Sequence edits to a nanobody against a thioredoxin domain-containing protein

Target, a thioredoxin domain-containing protein from Prevotellaceae: MAKSPYFDETEKERIGFKLKLARKNLPGTQATNISFMQEDGKPHQLSDYRGKKVILYFYDPDCENCHKISAWLDKQTIPAGFSLLRIVADNRLSTIYGLKAMPTIYLLDKENKVILKDCTPEQLMEALRGNENRK

Starting nanobody binder, numbered sequentially along the chain: EVQLVESGGGLVQPGGSLRLSCTTSTSIVIFVIMGWYRQAPGKQRELVASIALDGTTNYADSMKGRFTISRDNARNTVFLEMNNLTTEDTAVYYCNAIRNGWLGPLKEYWGQGTQVTVSS

Structure prediction before any mutation:
């Protein structure tokens, strides 16, 4: 047998936490506030970014698909009404935001309400292009 | 992938000083703790100093007062300033970094090491 009964119990608990938190941060709801470090080396809170729409880009620096998406993001022009936050995922953030795969992208409005949860790069780009024309 | 690269090692006379640098391929703010370890010939690798994300430092007892660990987040670098060196400080010095993985377990990274030799 490759796994013990202890391992199976731990997996059940991990899945249970993810299901609970997946019911939070749904589109139309207030995104859970989180603390994280940014590239400036200073601690930030998500709540500090109210006033602009926010792209939350969760990634793992050892993930090959994350390298590809990060390189793609580096080539995009982010409109002035948006903040792009690149956040290295850990198990705490995985639980809070229900991170099922890497990378994971959220789009939030100016008040940190969720517009898009688990969106694709294509969905993100459509939202960025159409943003000024929405009422 | 995460890479740690040490530099600043070399040959120094007893009583001398060296500054080691460890530069990462990613921002160092992703690591909950970084540190320096050393291994002399025939001995086990031992902690020299560590620094947590919040700036909290820890030193092995024999290094207190002589060595200073610090970090520069803007340059993605952790430093070890070594003063009043003795021949007993001769070792390969390794940079170490630890972060939380997104699926649970801690991830640990090591550099290749830089040689410090203290000789008359």
């Amino acid at each position: 047998m490759a796994k013990s009964p202890y391992f199976d119990e731990t997996e059940k608990e991990r899945i249970g936490f993810k299901l609970k938190l997946a019911r939070k941060n749904l589109p139309g709801t207030q995104a859970t506030n989180i603390s994280f470090m940014q590239e400036d080396g200073k601690p930030h809170q998500l709540s500090d970014y109210r006033g602009k729409k926010v792209i939350l880009y969760f990634y793992d620096p050892d993930c090959e698909n994350c390298h590809k998406i990060s390189a793609w993001l580096d080539k995009q022009t982010i409109p002035a009404g948006f903040s792009l936050l690149r956040i290295v995922a850990d198990n705490r953030l995985s639980t809070i935001y229900g991170l099922k795969a890497m990378p994971t992208i959220y789009l939030l409005d100016k008040e940190n309400k969720v517009i898009l949860k688990d969106c694709t790069p294509e969905q993100l780009m459509e939202a960025l292009r159409g943003n000024e024309n929405r009422k | 992938e995460v890479q740690l690269v040490e530099s600043g090692g070399g040959l120094v006379q007893p009583g001398g000083s060296l500054r080691l640098s460890c530069t990462t391929s990613t921002s160092i703010v992703i690591f909950v703790i970084m540190g320096w370890y050393r291994q002399a010939p025939g001995k086990q690798r031992e902690l020299v100093a560590s620094i947590a994300l919040d700036g909290t430092t820890n030193y092995a007892d024999s290094m207190k007062g002589r060595f200073t660990i610090s970090r520069d987040n803007a340059r993605n670098t952790v430093f070890l300033e070594m003063n009043n060196l003795t021949t007993e400080d001769t070792a390969v010095y390794y940079c170490n970094a630890i972060r939380n993985g997104w699926l649970g377990p801690l991830k640990e990274y090591w550099g290749q090491g830089t040689q410090v030799t203290v000789s008359s």

All structures and binding effects here are computed predictions, not measurements.

(1) Following I28S+N100S, predicted binding is greatly enhanced. The starting binder has no reliable pose, whereas this mutant hydrogen-bonds to target Glu39 through Ser28 in CDR1 and to the backbone of target Asn91 through Ser100 in CDR3. A hydroxyl can donate to a carboxylate as isoleucine cannot, which may help anchor CDR1, although the edits' contributions are not separated. Both are carried forward as the baseline.

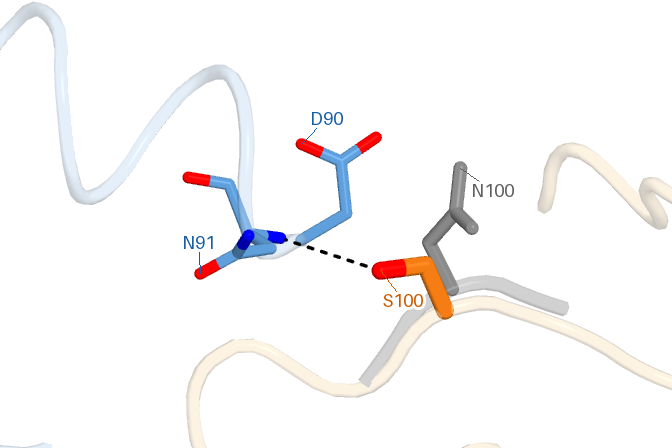
N100S near target Asp90 and Asn91, with the old side chain gray, the new one orange and target residues blue. Here and below, any dashes link polar atoms that lie close in one sampled model; only those that persist from model to model count as bonds in the text.

(2) The L53S+W102F mutant should bind less tightly than the baseline. Binder position 53, in CDR2, has no persistent contact either way. In CDR3, Trp102 packs against target Asp60, Ala89, Asp90, Lys100, Ala101 and Met102, and its backbone hydrogen-bonds to target Ser94. Phe102 gives up that bond and target Asp60, Ala89 and Asp90, while gaining packing on target Ser94 and Leu99. The smaller ring may span this patch less well, despite new backbone bonds from binder Gly101 and Leu103 to target Asn91. Neither edit is kept.

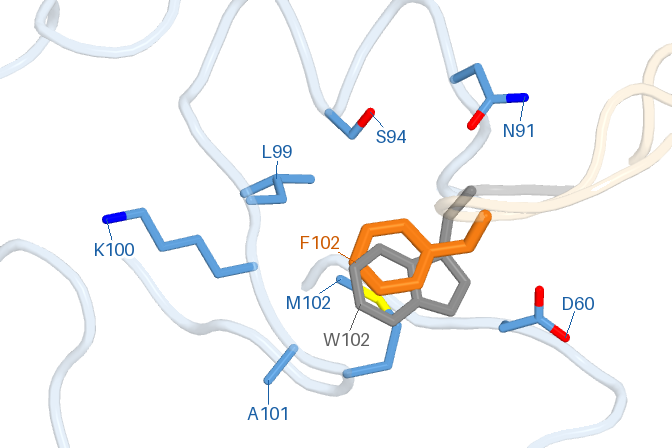
W102F with target Asp60, Asn91, Ser94 and Leu99 to Met102.

(3) G101L+W102F seems, in the model, to diminish affinity sharply. No reliable pose remains to show the packing of binder residue 102 or the backbone-to-backbone bond that binder Gly101 makes with target Asn91. Leucine restricts the backbone more than glycine does, and the loop may tolerate this poorly alongside the smaller ring. The baseline stands.

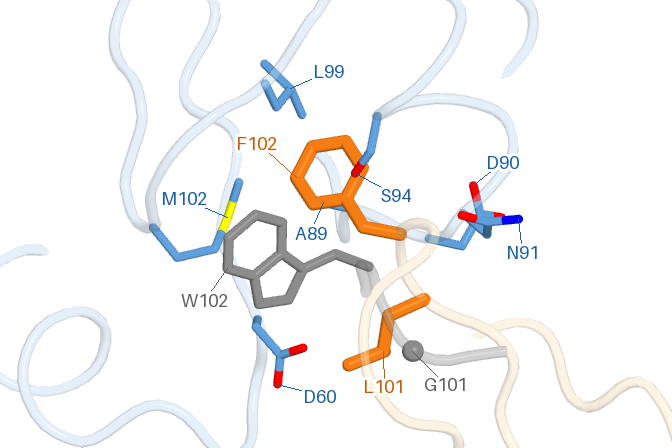
G101L+W102F laid onto the baseline pose, near target Asp60, Asn91 and Ser94.

(4) The binder bearing S100N+G101L+W102F is predicted to stick far worse than the baseline. These edits replace both binder residues that bond to the target Asn91 backbone, as well as the adjacent tryptophan, and the pose is again uncertain. Restoring the original asparagine does not rescue the preceding pair, and the mutant is discarded.

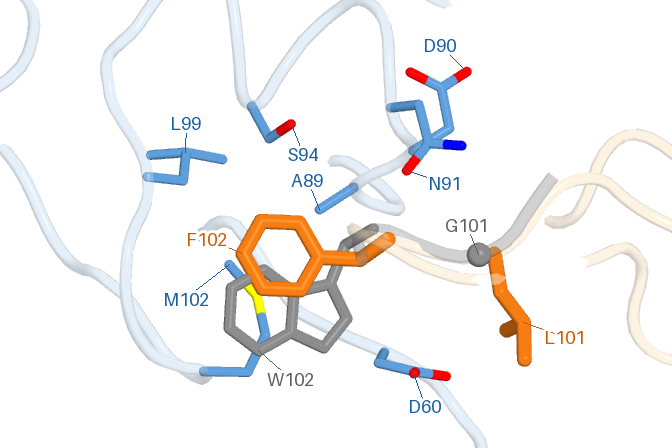
G101L and W102F near target Asp90, Asn91, Ser94 and Met102.

(5) Relative to the baseline, L53S+S100N+W102F lowers predicted affinity. Binder Ser53 makes no lasting contact, and Asn100 only grazes target Asp90 where serine bonded to target Asn91. Binder Phe102 packs on target Ala89, Ser94 and Leu99 to Met102, but loses Asp60, Asp90 and the bond to Ser94. The added backbone bonds of mutant 2 recur, apparently without compensating. None of the edits is retained.

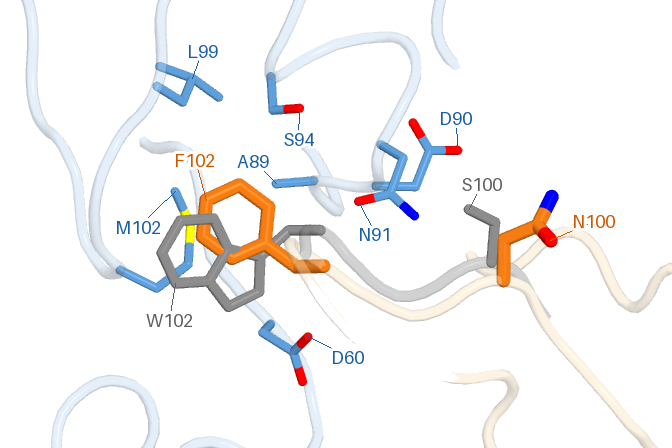
S100N and W102F near target Ala89, Asp90, Asn91 and Ser94.

(6) Following S100N+W102F, predicted binding is reduced. Binder Asn100 rests against target Asn91 without the serine's hydrogen bond. Binder Phe102 keeps its backbone bond to target Ser94 but shifts from target Asp60, Ala89 and Asp90 toward Leu99. Mutant 4 differs only by G101L and fares much worse, so leucine appears costly in this particular loop sequence. The baseline is unchanged.

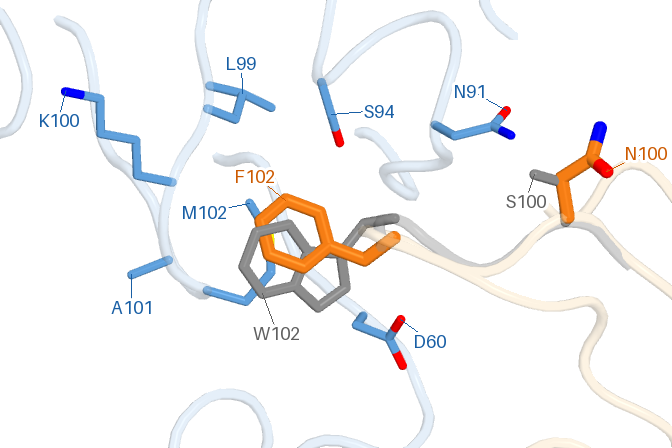
S100N and W102F with target Asp60, Asn91, Ser94 and Leu99 to Met102.

(7) The I33T+W102F mutant should bind about as well as the baseline. Binder position 33, in CDR1, has no stable contact before or after. Phe102 holds target Ala89, Lys100, Ala101 and Met102 and the bond to Ser94, losing only Asp60 and Asp90. Either phenylalanine costs little when seated this way or Thr33 offsets the cost indirectly. With no gain, neither edit is adopted.

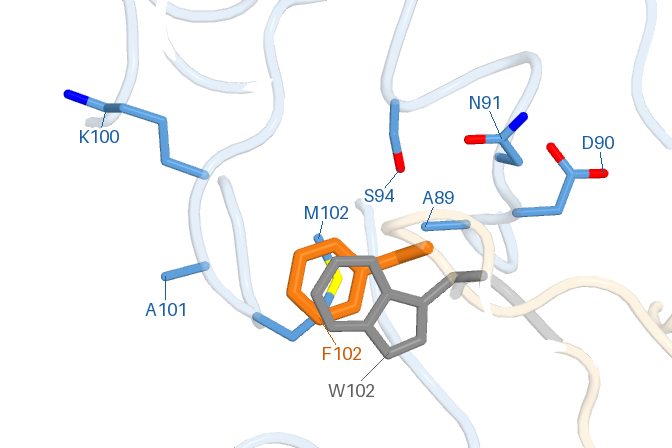
W102F with target Ala89, Ser94 and Lys100 to Met102.

(8) W102L+K107H appears to diminish computed affinity severely, and no dependable pose is found. Leucine lacks the broad flat face of binder Trp102. Histidine, shorter and mostly neutral, is a poor substitute in the salt bridge between CDR3 Lys107 and target Asp62. Either loss could be responsible, and both edits are dropped.

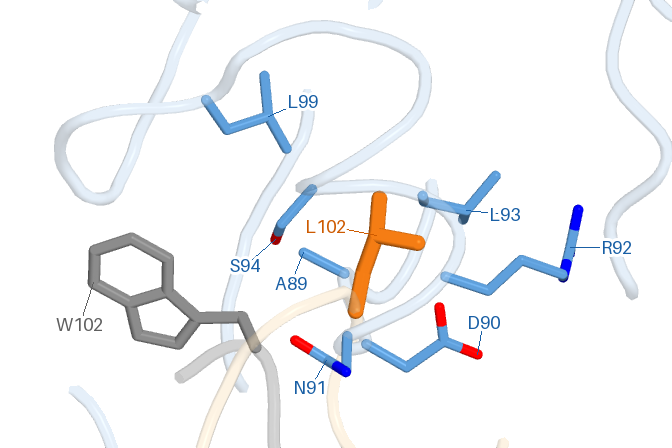
W102L laid onto the baseline pose, beside target Ala89 to Ser94 and Leu99.

(9) The binder bearing S28G+S100H is expected to stick about as well as the baseline. Binder Gly28 only brushes target Met37, Gln38 and Val88, and His100 lightly touches target Ala89 to Asn91. The serines' hydrogen bonds disappear, as do those from binder Thr26 and Ser27 to target Glu39, while Thr26 gains packing on target Pro61. The contacts do not explain the tie, but neither serine seems indispensable, and mutant 1 may owe something simply to a smaller residue 28. The baseline is retained.

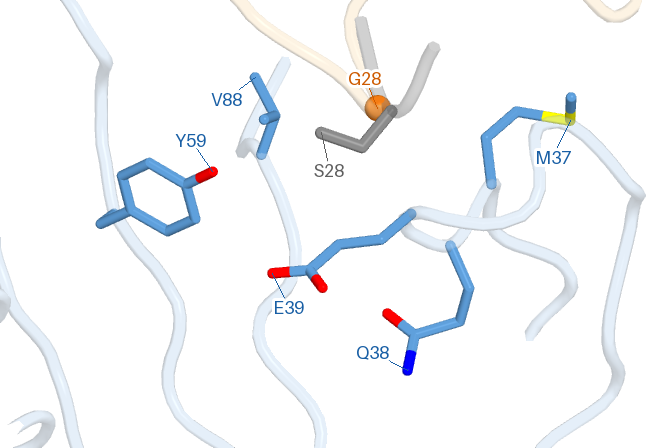
S28G with target Met37, Gln38, Glu39, Tyr59 and Val88.

(10) Against the baseline, T26S+S28D+V29Y greatly lowers predicted affinity and leaves the pose unresolved. In baseline CDR1, Thr26 and Ser28 hydrogen-bond to target Glu39, and Val29 packs on target Val88. Ser26 preserves a hydroxyl, but Asp28 would bring a negative charge near the glutamate, and Tyr29 may be too large for the valine's place. Repulsion and crowding are both plausible, and the edits are discarded.

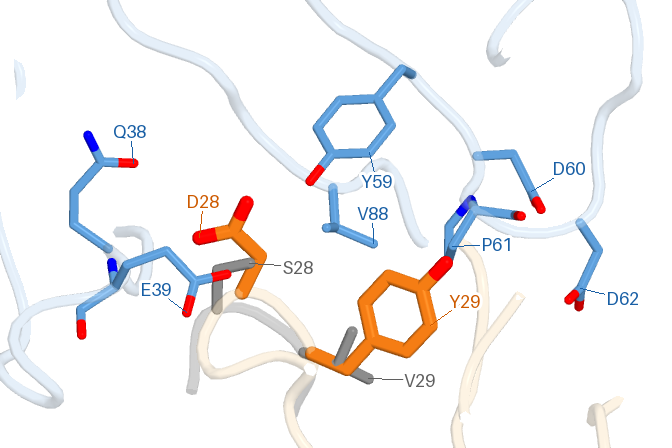
S28D and V29Y laid onto the baseline pose, near target Glu39, Tyr59 and Val88.

(11) Following G101P+W102F, predicted binding is strongly reduced, with no reliable pose. Proline has no amide hydrogen and constrains the backbone, so it could disrupt the pairing of binder residue 101 with target Asn91 and misplace the neighboring ring. Other Phe102 mutants retain a pose, which casts suspicion on proline in this combination. The baseline stands.

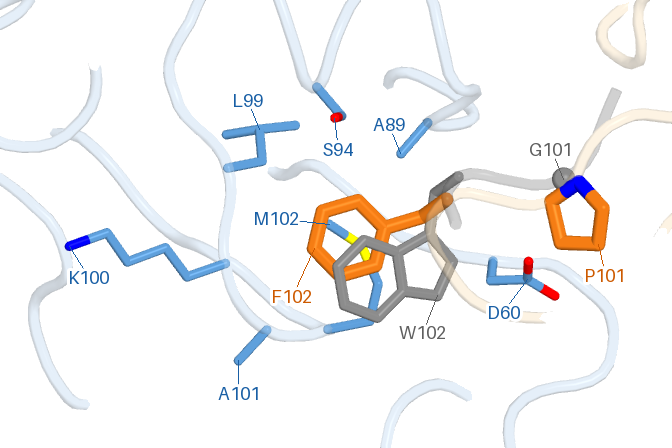
G101P and W102F near target Ala89, Ser94 and Leu99 to Met102.

(12) The R99G+S100V+G101K mutant should bind far less tightly than the baseline. CDR3 Arg99 forms salt bridges with target Asp60 and Asp62 and packs on Pro61, none of which a glycine can reproduce. The other edits alter the binder segment that bonds to target Asn91. The pose becomes uncertain, plausibly in part through loss of the arginine, and nothing is carried forward.

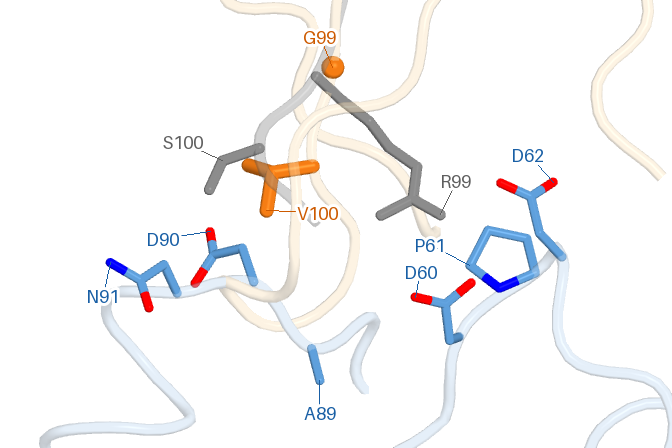
R99G and S100V laid onto the baseline pose, with target Asp60 to Asp62 and Ala89 to Asn91.

(13) S27K+Y109F seems to diminish modeled affinity greatly, leaving no credible pose. Binder Ser27 lies against target Glu39 and bonds to it through the backbone, so a long lysine may fit poorly despite its complementary charge. In CDR3, Tyr109 packs on and hydrogen-bonds to target Asp62, and phenylalanine removes its hydroxyl. The effects cannot be separated, and neither edit is kept.

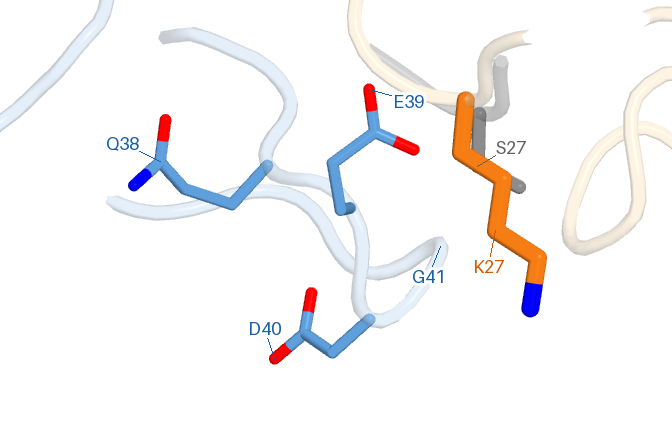
S27K laid onto the baseline pose, beside target Gln38 to Gly41.

(14) The binder bearing S100N+G101L+L106P is predicted to stick better than the baseline. Binder Asn100 packs on target Asn91 in place of the serine's hydrogen bond, and Leu101 preserves the backbone pairing with that residue. CDR3 position 106 has no steady contact as leucine or proline. Unlike mutant 4, this loop has Trp102 and Pro106, either of which may let it accommodate Leu101; proline could favor the bound shape, though the contacts do not explain the gain. All three edits enter the baseline.

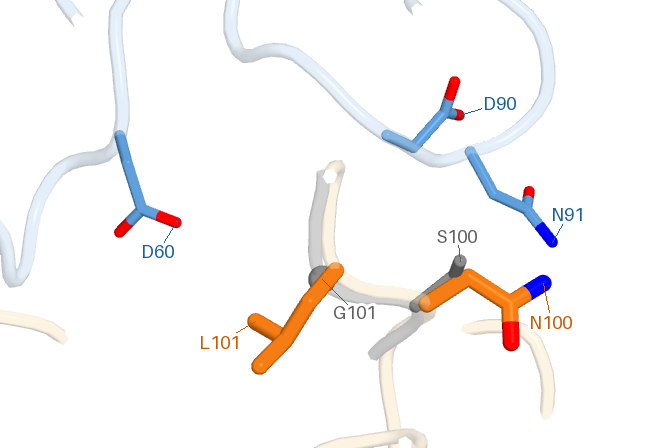
S100N and G101L with target Asp60, Asp90 and Asn91.

(15) Relative to the new baseline, I33T+L53S raises predicted affinity. Neither binder position contacts the target persistently, before or after, and Trp102 loses its packing on target Asp60. The contacts thus offer no explanation, although smaller polar residues might alter how the loops settle. Each edit appeared earlier only alongside Phe102, so neither can be credited alone. Both are carried forward.

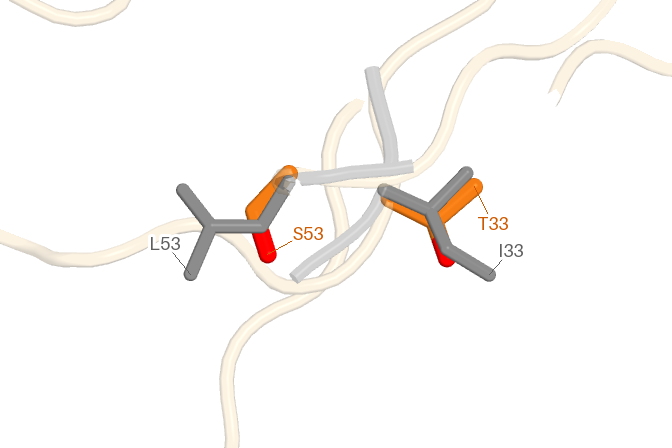
I33T and L53S, with no target residue close enough to be drawn.

(16) Following T26N+W102I, predicted binding is greatly reduced and the pose is unreliable. Asparagine changes the geometry available for binder Thr26's hydrogen bond to target Glu39. Branched isoleucine probably cannot cover target Ala89, Asp90 and Leu99 to Met102 as binder Trp102 does. This echoes mutant 8, though both carry a second edit. The baseline stands.

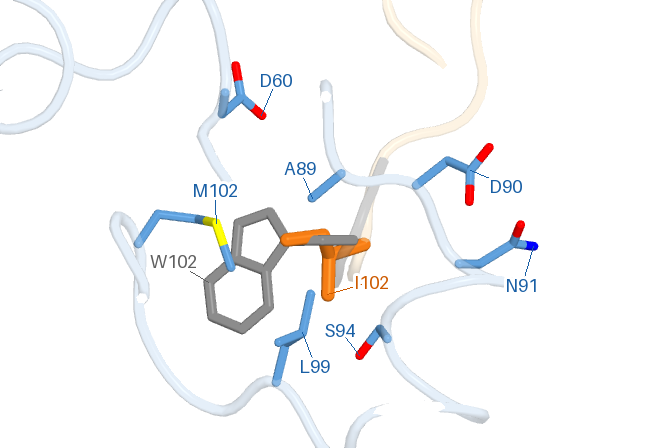
W102I near target Ala89, Asp90, Ser94, Leu99 and Met102.

The best design is mutant 15, which differs from the start by I28S+I33T+L53S+G101L+L106P, with position 100 back at asparagine. It is predicted to bind far better than the start, with moderate confidence in its interface.

Final sequence: EVQLVESGGGLVQPGGSLRLSCTTSTSSVIFVTMGWYRQAPGKQRELVASIASDGTTNYADSMKGRFTISRDNARNTVFLEMNNLTTEDTAVYYCNAIRNLWLGPPKEYWGQGTQVTVSS

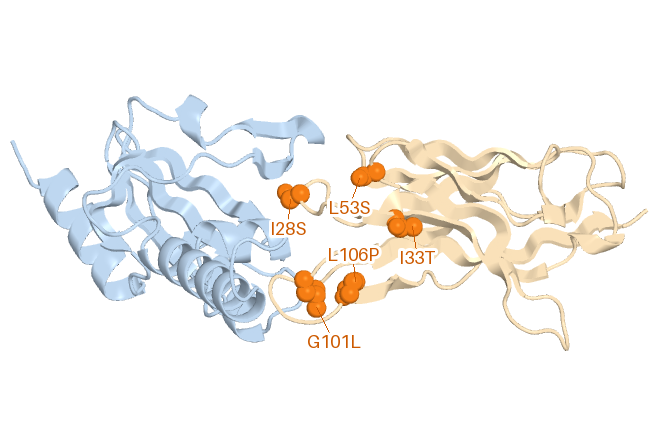
The final complex, with the target pale blue, the binder pale orange and side chains that differ from the start as orange spheres.

The predictions favor a binder whose CDR3 meets the acidic Asp60–Asp62 loop of the target with positive Arg99 and Lys107 and the hydroxyl of Tyr109. They favor a large aromatic at binder position 102, preferably tryptophan, across target Ala89, Asp90 and Leu99 to Met102, with its backbone bonded to target Ser94. Binder residue 101 should pair its backbone with target Asn91, with leucine favored only in the loop carrying Trp102 and Pro106, while position 100 accepts several polar side chains.

In CDR1, small hydroxyl-bearing residues at 26 to 28 suit target Glu39, although glycine is tolerated at 28, and compact hydrophobic Val29 and Ile30 suit target Val88 and Met37. Away from the contacts, binder Thr33 and Ser53 are favored together. The predictions disfavor combinations that put an aliphatic residue at binder position 102, proline at 101, or charge and bulk at 27 to 29, or that remove the partners of target Asp62. Because edits were always made in groups, each preference is an inference.